# A nanobody against Lsr2, edit by edit

The starting design was a nanobody (VHH) modelled against the Lsr2 protein of Actinomycetes, or possibly one domain of it. All structures and outcomes described here were computed rather than measured, and real binding may differ.

Target sequence: MIVQLSADSAHVAEPDDCARLHVTTSLPADAVDGALRGAGIGRLDAEDALLDLEVLRTRARAGAREPDWDEKWTKMIDYARSKGWVTPDDGAVRAHVEYGADR

Starting design: EVQLLESGGGEVQPGGSLRLSCAASGSSFSLYDSSWYRQAPGKQREWVSTIDNNGGTKYAESVKGRFTISRDNAKNTLYLQMSSLRAEDTAVYYCARERPDGYGEDGILLYWGQGTLVTVKP

This is the structural model for those sequences.
Amino acid sequence: MIVQLSADSAHVAEPDDCARLHVTTSLPADAVDGALRGAGIGRLDAEDALLDLEVLRTRARAGAREPDWDEKWTKMIDYARSKGWVTPDDGAVRAHVEYGADR
Amino acid sequence: EVQLLESGGGEVQPGGSLRLSCAASGSSFSLYDSSWYRQAPGKQREWVSTIDNNGGTKYAESVKGRFTISRDNAKNTLYLQMSSLRAEDTAVYYCARERPDGYGEDGILLYWGQGTLVTVKP
Repeated sequence: MIVQLSADSAHVAEPDDCARLHVTTSLPADAVDGALRGAGIGRLDAEDALLDLEVLRTRARAGAREPDWDEKWTKMIDYARSKGWVTPDDGAVRAHVEYGADR
Repeated sequence: EVQLLESGGGEVQPGGSLRLSCAASGSSFSLYDSSWYRQAPGKQREWVSTIDNNGGTKYAESVKGRFTISRDNAKNTLYLQMSSLRAEDTAVYYCARERPDGYGEDGILLYWGQGTLVTVKP
């Protein structure tokens, strides 16, 4: 799934792809933290996005079509936890930020 | 943005030693798996060694016992100590660090350095 980030909104594209999770944006790097917070989906920590798990799950599920999506989501987050990419409070998950959109 | 810069390449005689360094900027090595890869002229890039976020190490069979991967978290630097070098070790060596966007797949995307050339003379 891809979090498409604009100035103060975030759209979850490809929510059925629970094998990948990243943020895409055309914003400059110094605007991304404010945009994530303004969209209510997360914040920056250094170069990575910290995405609020409850918010991300809700927005992704709204667009999901696969009947086993909840199981695939759980497996994705379990993998991220095993890597240390979930915050200790289980509130957020790390995701790569891709600049320049699809370029 | 994460940038990786390799150094320490050069020419060396067979049986010689080199230490490669990879400095990271914009992020830390300590939270992620980090690796060395190499690409000889006319060949595909091949995996050399990985150090995981807990300090566990793995090596390609062709380099076991000769190469040592290590990390200095205070200097944010990845190392490859190479010894008993052979002509077949001649390649461009790339530093790579795991990106947090490949979930549950072996097709994990990596940040890449620009490479440093190691030449083992005949």

Residues are numbered sequentially along each chain, not by an antibody scheme.

The nanobody sat with CDR3 across the target. Its Pro100, Asp101 and Tyr103 made backbone hydrogen bonds to target His96, Leu21 and Ala19, respectively, and the Tyr103 ring lay in a largely hydrophobic pocket that included target Leu21, Met76, Ala80 and Trp85. Nearby, binder Tyr32 met target Asp48 and Trp85. Salt bridges joined binder Arg97 to target Glu47, and binder Asp33 and Glu98 to target Lys83. Each mutant was compared with the working design, the best so far.

## p.Asp33Tyr

Asp33 in CDR1, which paired with target Lys83, became tyrosine. The mutant ranked lower and was set aside. Its placement on the target was uncertain, but a neutral ring could not have preserved the salt bridge, a likely reason for the decline.

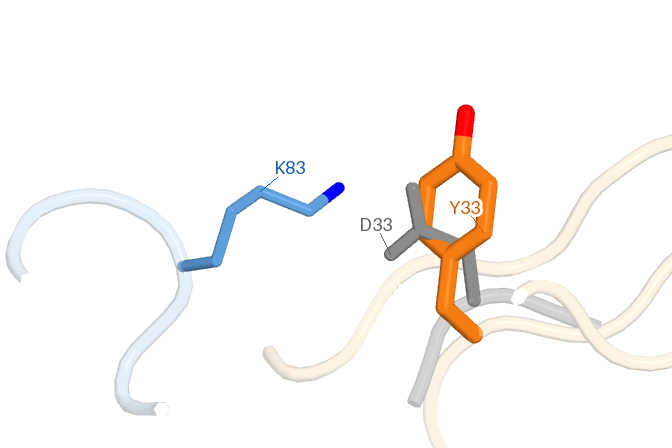
The p.Asp33Tyr mutant is laid onto the earlier pose beside target Lys83, with the old side chain gray, the new one orange and the target blue. The close-ups each come from a single predicted structure, whose polar contacts are dashed; the text follows the consensus of the predictions, so the two can differ.

## p.Arg99Leu + p.Pro100Arg

In CDR3, Arg99 touched target His96 and formed a salt bridge with the target's own Glu98, while Pro100 rested against target Trp85, Arg94, Ala95 and His96. Changing them to leucine and arginine was predicted to impair binding severely, and neither edit was kept. No reliable complex emerged. A long cation probably suited the proline's niche beside Arg94 poorly, though the loss of Arg99 may also have counted.

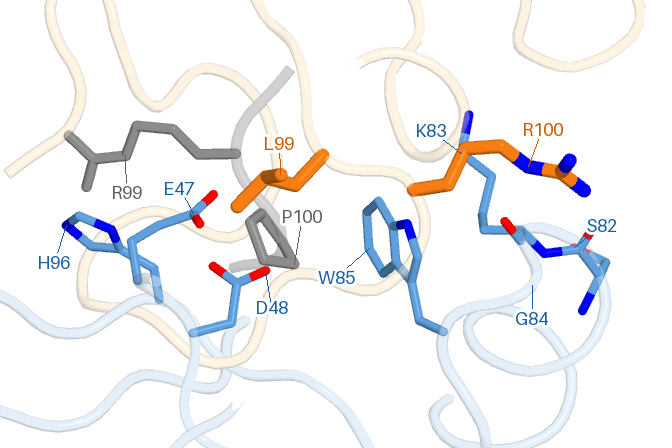
The p.Arg99Leu + p.Pro100Arg mutant is overlaid on the earlier pose near target Asp48, Trp85 and His96.

## p.Leu109Phe

Leu109 in CDR3 only grazed target Arg20. With phenylalanine there, predicted affinity increased, and the mutant became the working design. The ring packed against Arg20, plausibly because an aromatic face complements arginine's flat, charged end. Elsewhere, binder Pro100 exchanged its packing on target His96 for Asp48, binder Arg99 lost its hydrogen bond and salt bridge, and binder Asp106 reached target Ala19, close to the like charge of target Asp17.

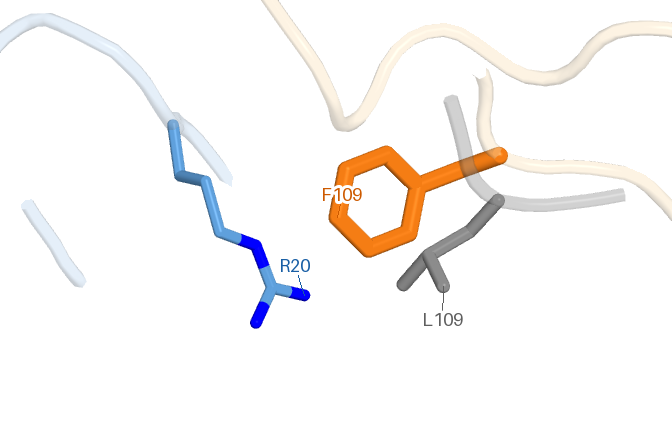
The p.Leu109Phe edit is shown with target Arg20.

## p.Phe109Tyr

The new Phe109, lying against target Arg20, was given a hydroxyl group. This mutant ranked about level with the working design, so phenylalanine stayed. Tyrosine made the same contact, and binder Tyr103 gained packing on target Val93. The ring seemed to be the useful feature at position 109.

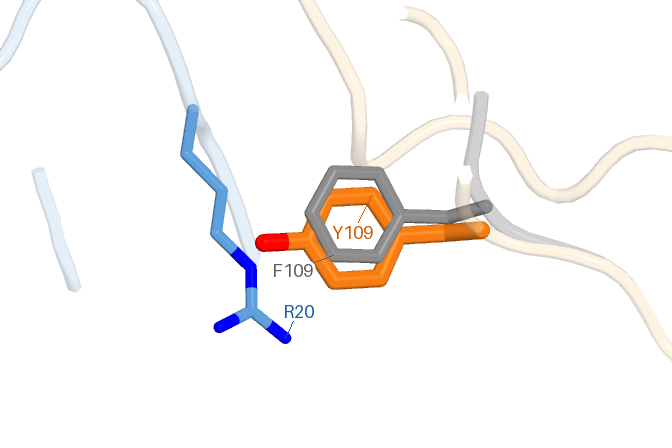
Target Arg20 appears beside the p.Phe109Tyr edit.

## p.Arg99Val

Binder Arg99 now leaned on target His96, near the like charge of target Arg20. Shortened to valine, it came out behind in the prediction, and arginine was retained. Valine still touched His96, but binder Tyr111 lost its packing there, and binder Pro100 shifted from target Asp48 and Ala95 to His96. Any relief of repulsion was apparently outweighed by disturbed packing around the site.

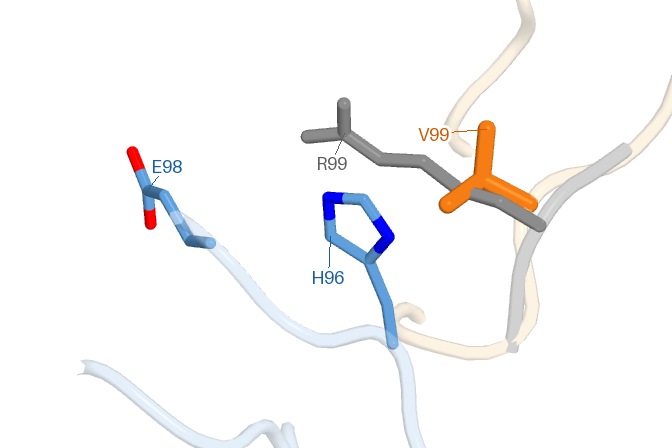
The p.Arg99Val edit is drawn with target His96 and Glu98.

## p.Pro100Asn + p.Gly102Leu

Asparagine replaced binder Pro100, seated among target Asp48, Trp85, Arg94 and Ala95, and leucine replaced Gly102, which skimmed target Ala19, Tyr79 and Trp85. The pair ranked far lower and was dropped. The prediction settled on no dependable pose. Losing proline's rigidity or crowding the glycine position could each have distorted the loop.

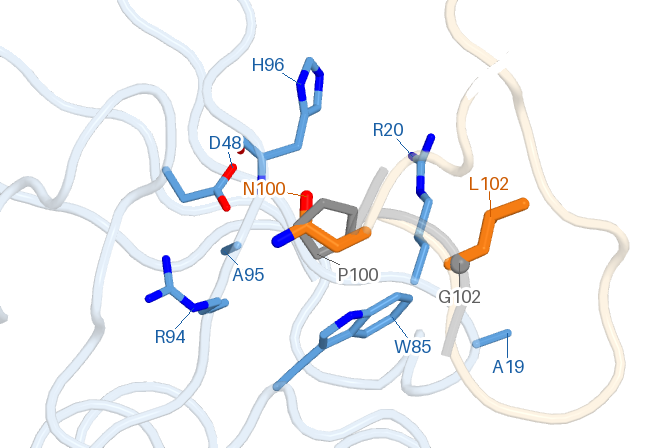
The p.Pro100Asn + p.Gly102Leu edits are shown amid target Ala19, Asp48, Trp85, Arg94 and His96.

## p.Gly26Ser + p.Pro100Gly

Gly26 in CDR1, in faint contact with target Glu47, became serine, while Pro100 gave up the ring that lay against target Trp85 and its neighbors. Predicted affinity decreased, leaving the working design unchanged. Gly100 merely brushed target Leu21 and Trp85, without the backbone bond to His96. Binder Ser26 and Ser28 hydrogen-bonded to Glu47 in place of Ser27, and Leu31 gained contacts, but these CDR1 additions probably could not offset the vacated proline site.

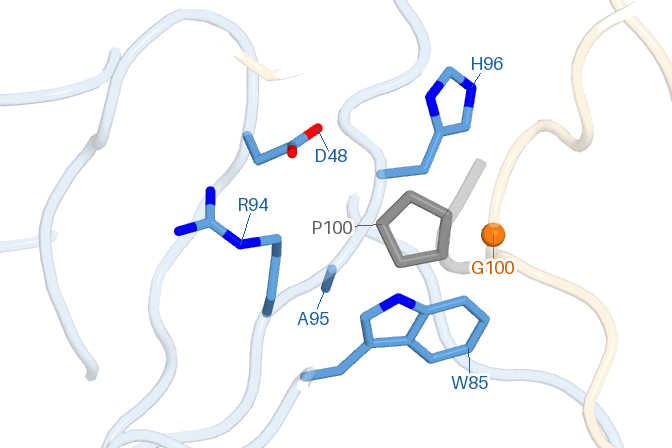
The p.Pro100Gly edit appears with target Asp48, Trp85, Arg94, Ala95 and His96.

## p.Tyr103Phe + p.Gly107Ala

Binder Tyr103 occupied the hydrophobic pocket and hydrogen-bonded to the backbone of target Arg94, whereas Gly107 had no lasting target contact. Phenylalanine and alanine at these positions came out ahead in the prediction, and both were carried forward.

Phe103 kept the backbone bond to target Ala19 and nestled among Leu21, Met76, Ala80, Trp85 and Val93. Ala107 found no steady partner, and binder Asp106 withdrew from target Asp17 and Ala19. Burying the hydroxyl may have cost more than its hydrogen bond repaid, or alanine may have steadied the loop. Neither edit was tried alone.

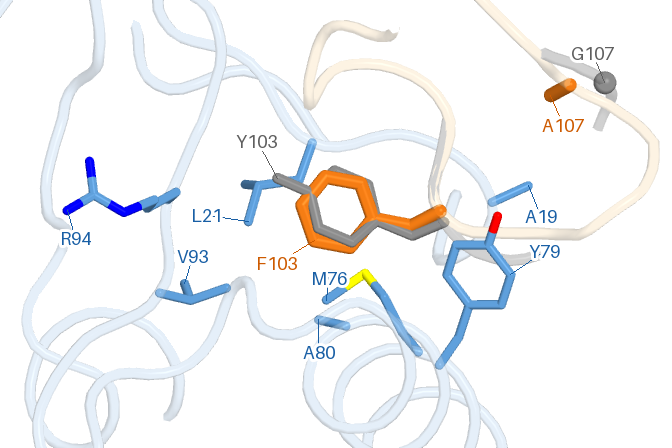
The p.Tyr103Phe + p.Gly107Ala edits are drawn with target Leu21, Met76, Ala80, Val93 and Arg94.

## p.Arg97Thr

Arg97, at the base of CDR3, formed a salt bridge with target Glu47. Threonine there was expected to hurt greatly and was not adopted. The nanobody could no longer be placed with confidence. A short, neutral side chain offers neither arginine's reach nor its charge, suggesting that this ion pair was an anchor.

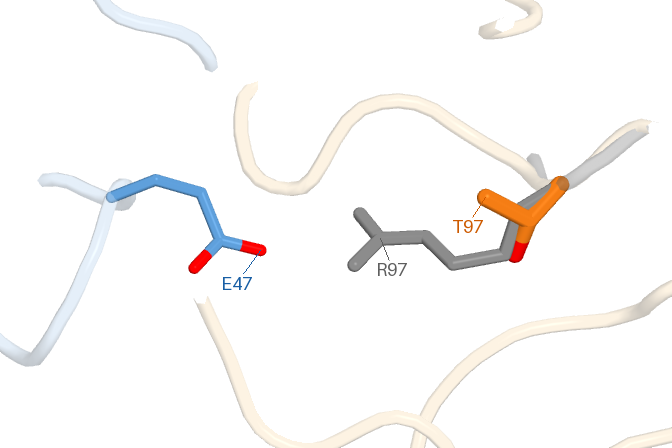
The p.Arg97Thr mutant is superimposed on the earlier pose next to target Glu47.

## p.Glu98Trp + p.Phe103Asn

Binder Glu98, which paired with target Lys83 and touched Trp85, became tryptophan, and the pocket residue Phe103 became asparagine. Predicted affinity decreased sharply, so both edits were discarded. No trustworthy pose was obtained. Removing a salt bridge and putting a polar amide among hydrophobic residues were both plausible causes.

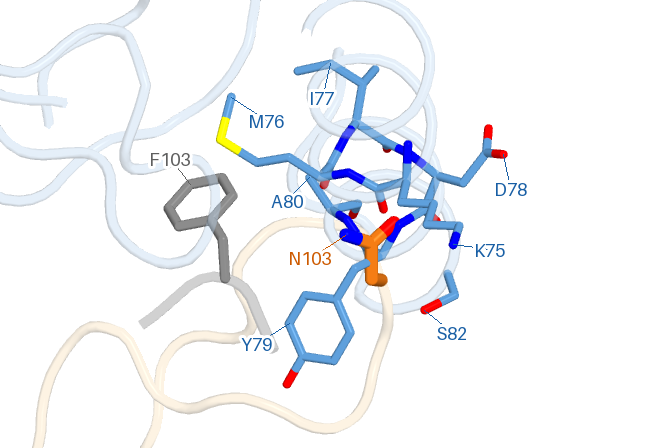
The p.Phe103Asn edit, laid onto the earlier pose, is shown with target Met76, Tyr79 and Ala80.

## p.Ser28Lys + p.Phe103Val

Ser28 in CDR1, which had no stable target partner, became lysine, while valine replaced Phe103 in the pocket. The mutant ranked lower and was not kept. Lys28 formed a salt bridge with target Asp45. Val103 held the backbone bond to target Ala19 and touched Arg20, Leu21, Met76 and Trp85, but no longer reached Ala80 or Val93. An underfilled pocket probably cost more than the new ion pair supplied.

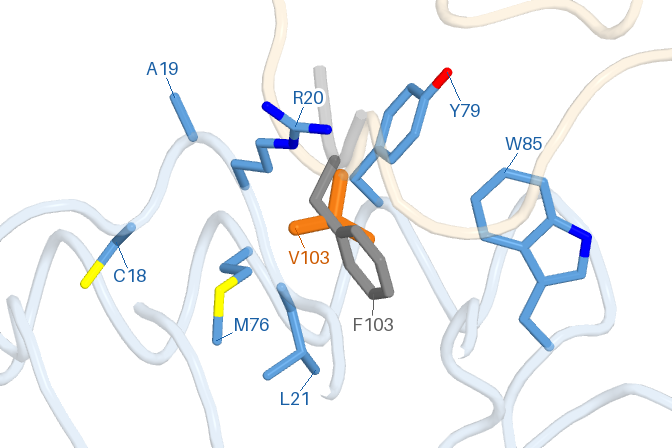
Target Ala19, Arg20, Leu21, Met76 and Trp85 are drawn around the p.Phe103Val edit.

## p.Arg99Lys + p.Gly104Tyr

Lysine replaced binder Arg99 against target His96, and tyrosine replaced Gly104, which lightly touched target Ala19 and Tyr79. Predicted affinity was essentially unchanged, and the working design stood. Lys99 preserved the His96 contact, while Tyr104 packed against Ala19 and made a backbone hydrogen bond with Tyr79. The contacts did not explain why these additions brought no net gain.

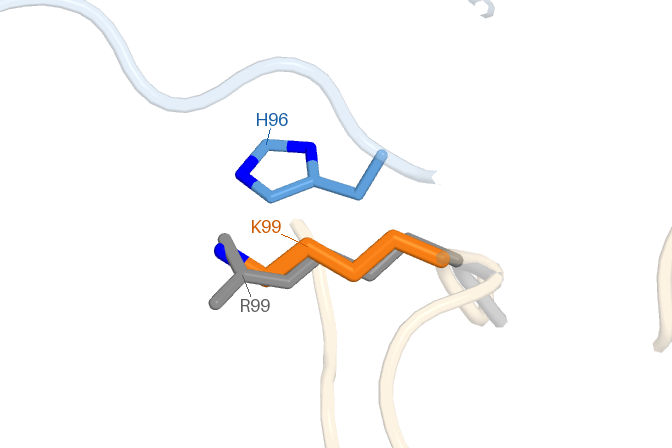
The p.Arg99Lys edit is shown beside target His96.

## p.Tyr32Trp

Tyr32 in CDR1 hydrogen-bonded to target Asp48 and lay against Trp85. Enlarging it to tryptophan was predicted to impair binding greatly, so tyrosine remained. The mutant's orientation was unresolved. Aromatic character alone was apparently insufficient, perhaps because the bulkier indole could not put a donor where the hydroxyl had been.

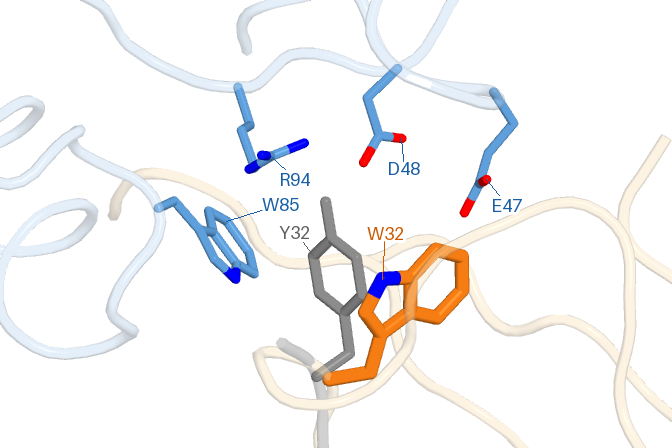
The p.Tyr32Trp mutant is overlaid on the earlier pose with target Glu47, Asp48, Trp85 and Arg94.

## p.Ser27Phe + p.Ser28Arg

Neither Ser27 nor Ser28 of CDR1 consistently touched the target in this working design. With phenylalanine and arginine in their places, the mutant came out far behind in the prediction and was set aside. It had no well-defined pose, and the old contacts offered no explanation. The larger side chains may have changed the shape of CDR1.

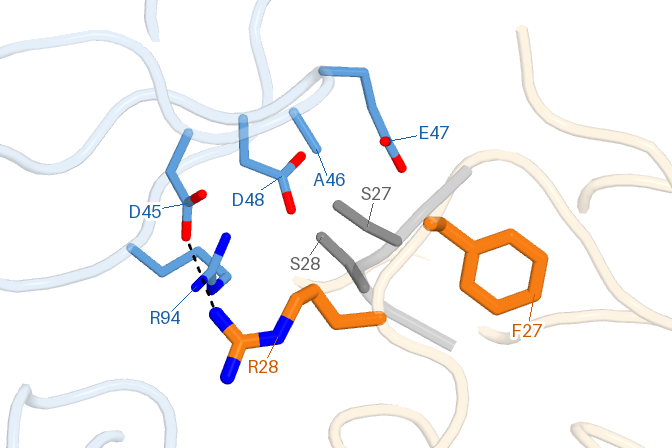
The p.Ser27Phe + p.Ser28Arg edits appear with target Asp45, Glu47 and Asp48.

## p.Tyr32Asp + p.Arg99Lys

Binder Tyr32, the partner of target Asp48 and Trp85, became aspartate, and Arg99, on target His96, again became lysine. Together they were expected to hurt badly, and neither was retained. The modelled complex was unreliable. Because Lys99 had been tolerated in another pairing, the likelier cause was Asp32, which removed the ring and would have brought a negative charge toward Asp48.

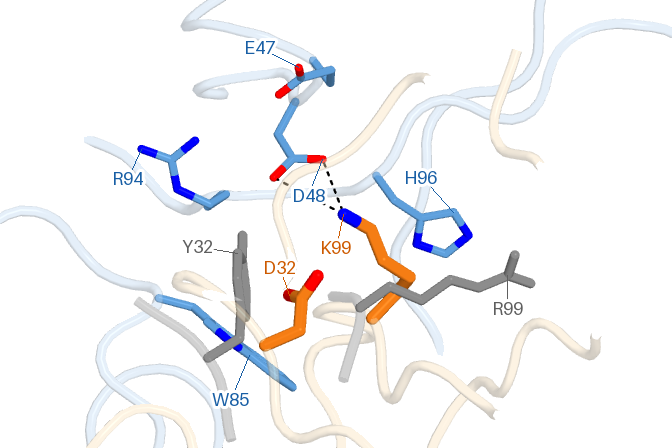
The p.Tyr32Asp + p.Arg99Lys edits are drawn with target Asp48, Trp85 and His96.

## p.Asn53Asp + p.Gly104Asn

Asn53 in CDR2, hydrogen-bonded to the backbone of target Lys83, became aspartate. Binder Gly104, just grazing target Ala19 and Tyr79, became asparagine. The pair was predicted to improve binding and entered the working design.

Asp53 only brushed target Lys83 and Gly84, while Asn104 packed against Ala19. Binder Phe103 also gained contact with target Arg20, and binder Glu105 with Tyr79. Closer seating of CDR3 may have helped, as may an acid near Lys83, but the contributions could not be separated.

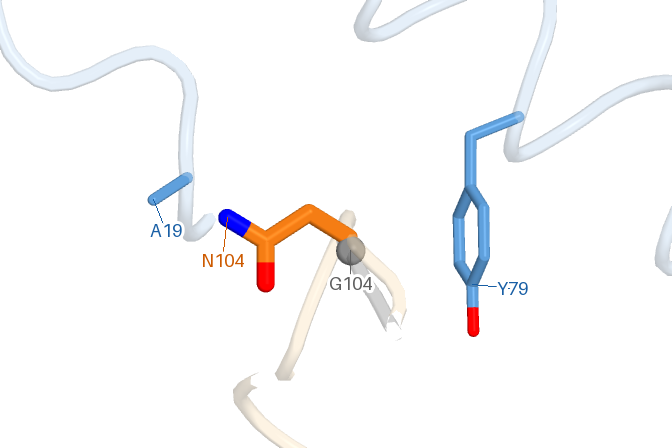
The p.Gly104Asn edit is shown with target Ala19 and Tyr79.

## p.Tyr32Gln

Glutamine took the place of binder Tyr32, which still engaged target Asp48 and Trp85. The mutant ranked far lower and was dropped. No convincing arrangement on the target emerged. Glutamine can donate a hydrogen bond, but the site seemed to need the particular combination of ring and hydroxyl that tyrosine provides.

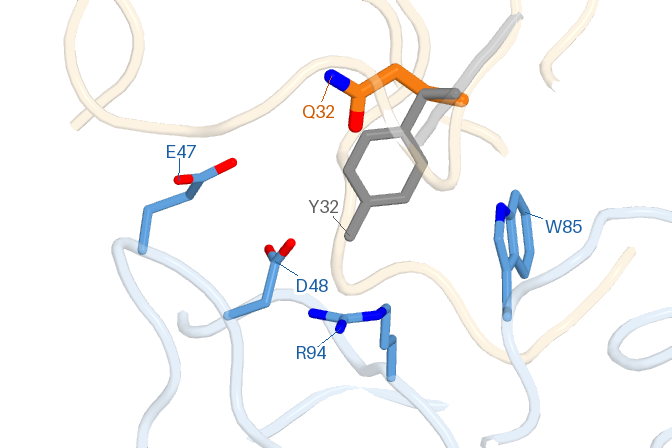
The p.Tyr32Gln mutant is laid onto the earlier pose near target Glu47, Asp48, Trp85 and Arg94.

## p.Arg99Glu + p.Gly102Gln

Binder Arg99, resting on target His96, was reversed in charge, and Gly102, close to target Ala19, Tyr79 and Trp85, became glutamine. Predicted affinity decreased steeply, and the working design was kept. The binding geometry was left in doubt. As with leucine earlier, position 102 may have lacked room for a side chain, although each of those mutants carried a second edit.

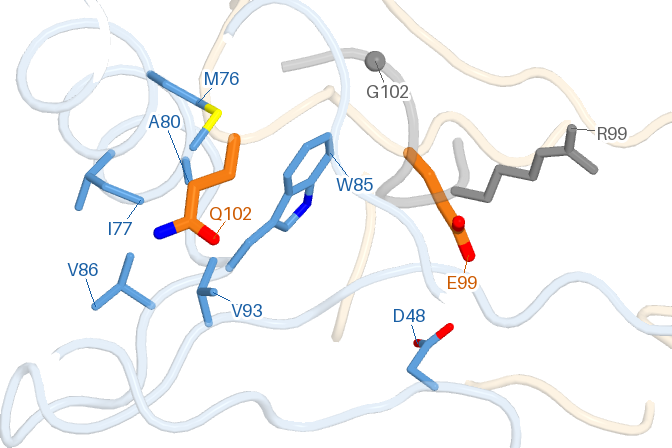
The p.Arg99Glu + p.Gly102Gln edits appear with target Asp48, Met76, Ala80 and Trp85.

## p.Asp53Trp + p.Phe103Ile

Tryptophan replaced binder Asp53 at the fringe of target Lys83 and Gly84, and isoleucine replaced Phe103 in the hydrophobic pocket. This mutant came out far behind in the prediction and was not adopted. It could not be positioned reliably. Like valine, branched isoleucine may have filled the pocket poorly, and the bulk of Trp53 could have added to the penalty.

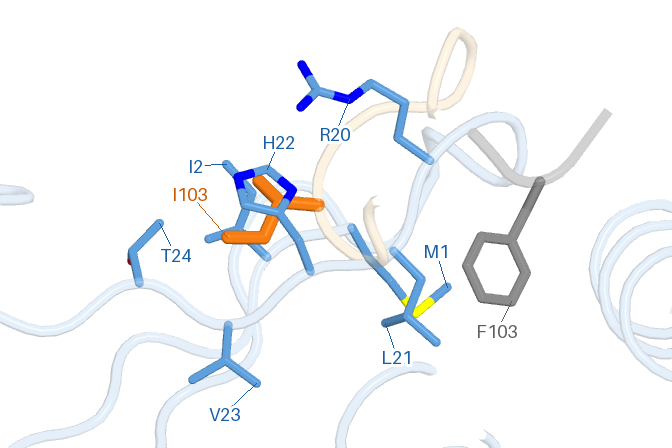
The p.Phe103Ile edit, overlaid on the earlier pose, is drawn with target Arg20, Leu21 and His22.

## The final design

The best design overall carried p.Asn53Asp + p.Tyr103Phe + p.Gly104Asn + p.Gly107Ala + p.Leu109Phe. It ranked far higher than the start, and its interface was predicted with confidence.

Final sequence: EVQLLESGGGEVQPGGSLRLSCAASGSSFSLYDSSWYRQAPGKQREWVSTIDDNGGTKYAESVKGRFTISRDNAKNTLYLQMSSLRAEDTAVYYCARERPDGFNEDAIFLYWGQGTLVTVKP

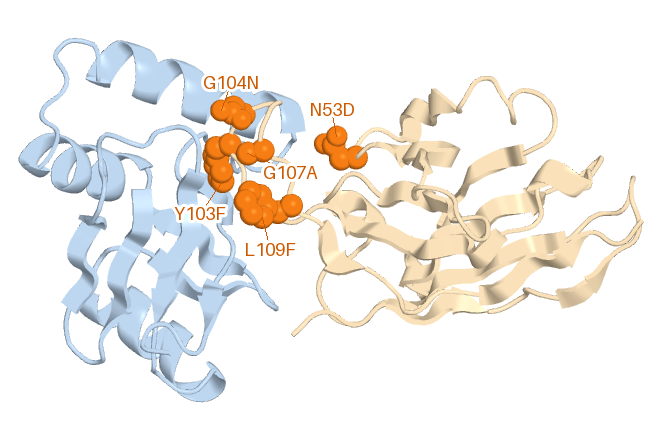
The whole final complex is shown with the target pale blue, the binder pale orange and the side chains that differ from the start as orange spheres.

## What this target wants from a binder

The predictions favored a CDR3 that bonded through its backbone to target Ala19, Leu21 and His96, with proline at position 100 against target Trp85 and phenylalanine at 103 in the hydrophobic pocket. An aromatic ring at binder position 109 suited target Arg20, which also paired with binder Asp101 in the final design. Position 99 appeared to prefer a long, basic side chain. Binder Asp53, Asn104 and Ala107, like Phe103, were gained only through paired edits.

Around that core, the predictions favored binder Tyr32 against target Asp48 and Trp85, binder Arg97 opposite target Glu47, and acids at binder positions 33 and 98 facing target Lys83. They disfavored breaking those salt bridges and every replacement tried for Tyr32. On the less direct evidence of paired edits, they also argued against replacing Pro100, adding a side chain at Gly102, shrinking Phe103 or making it polar, and placing bulky residues at both 27 and 28.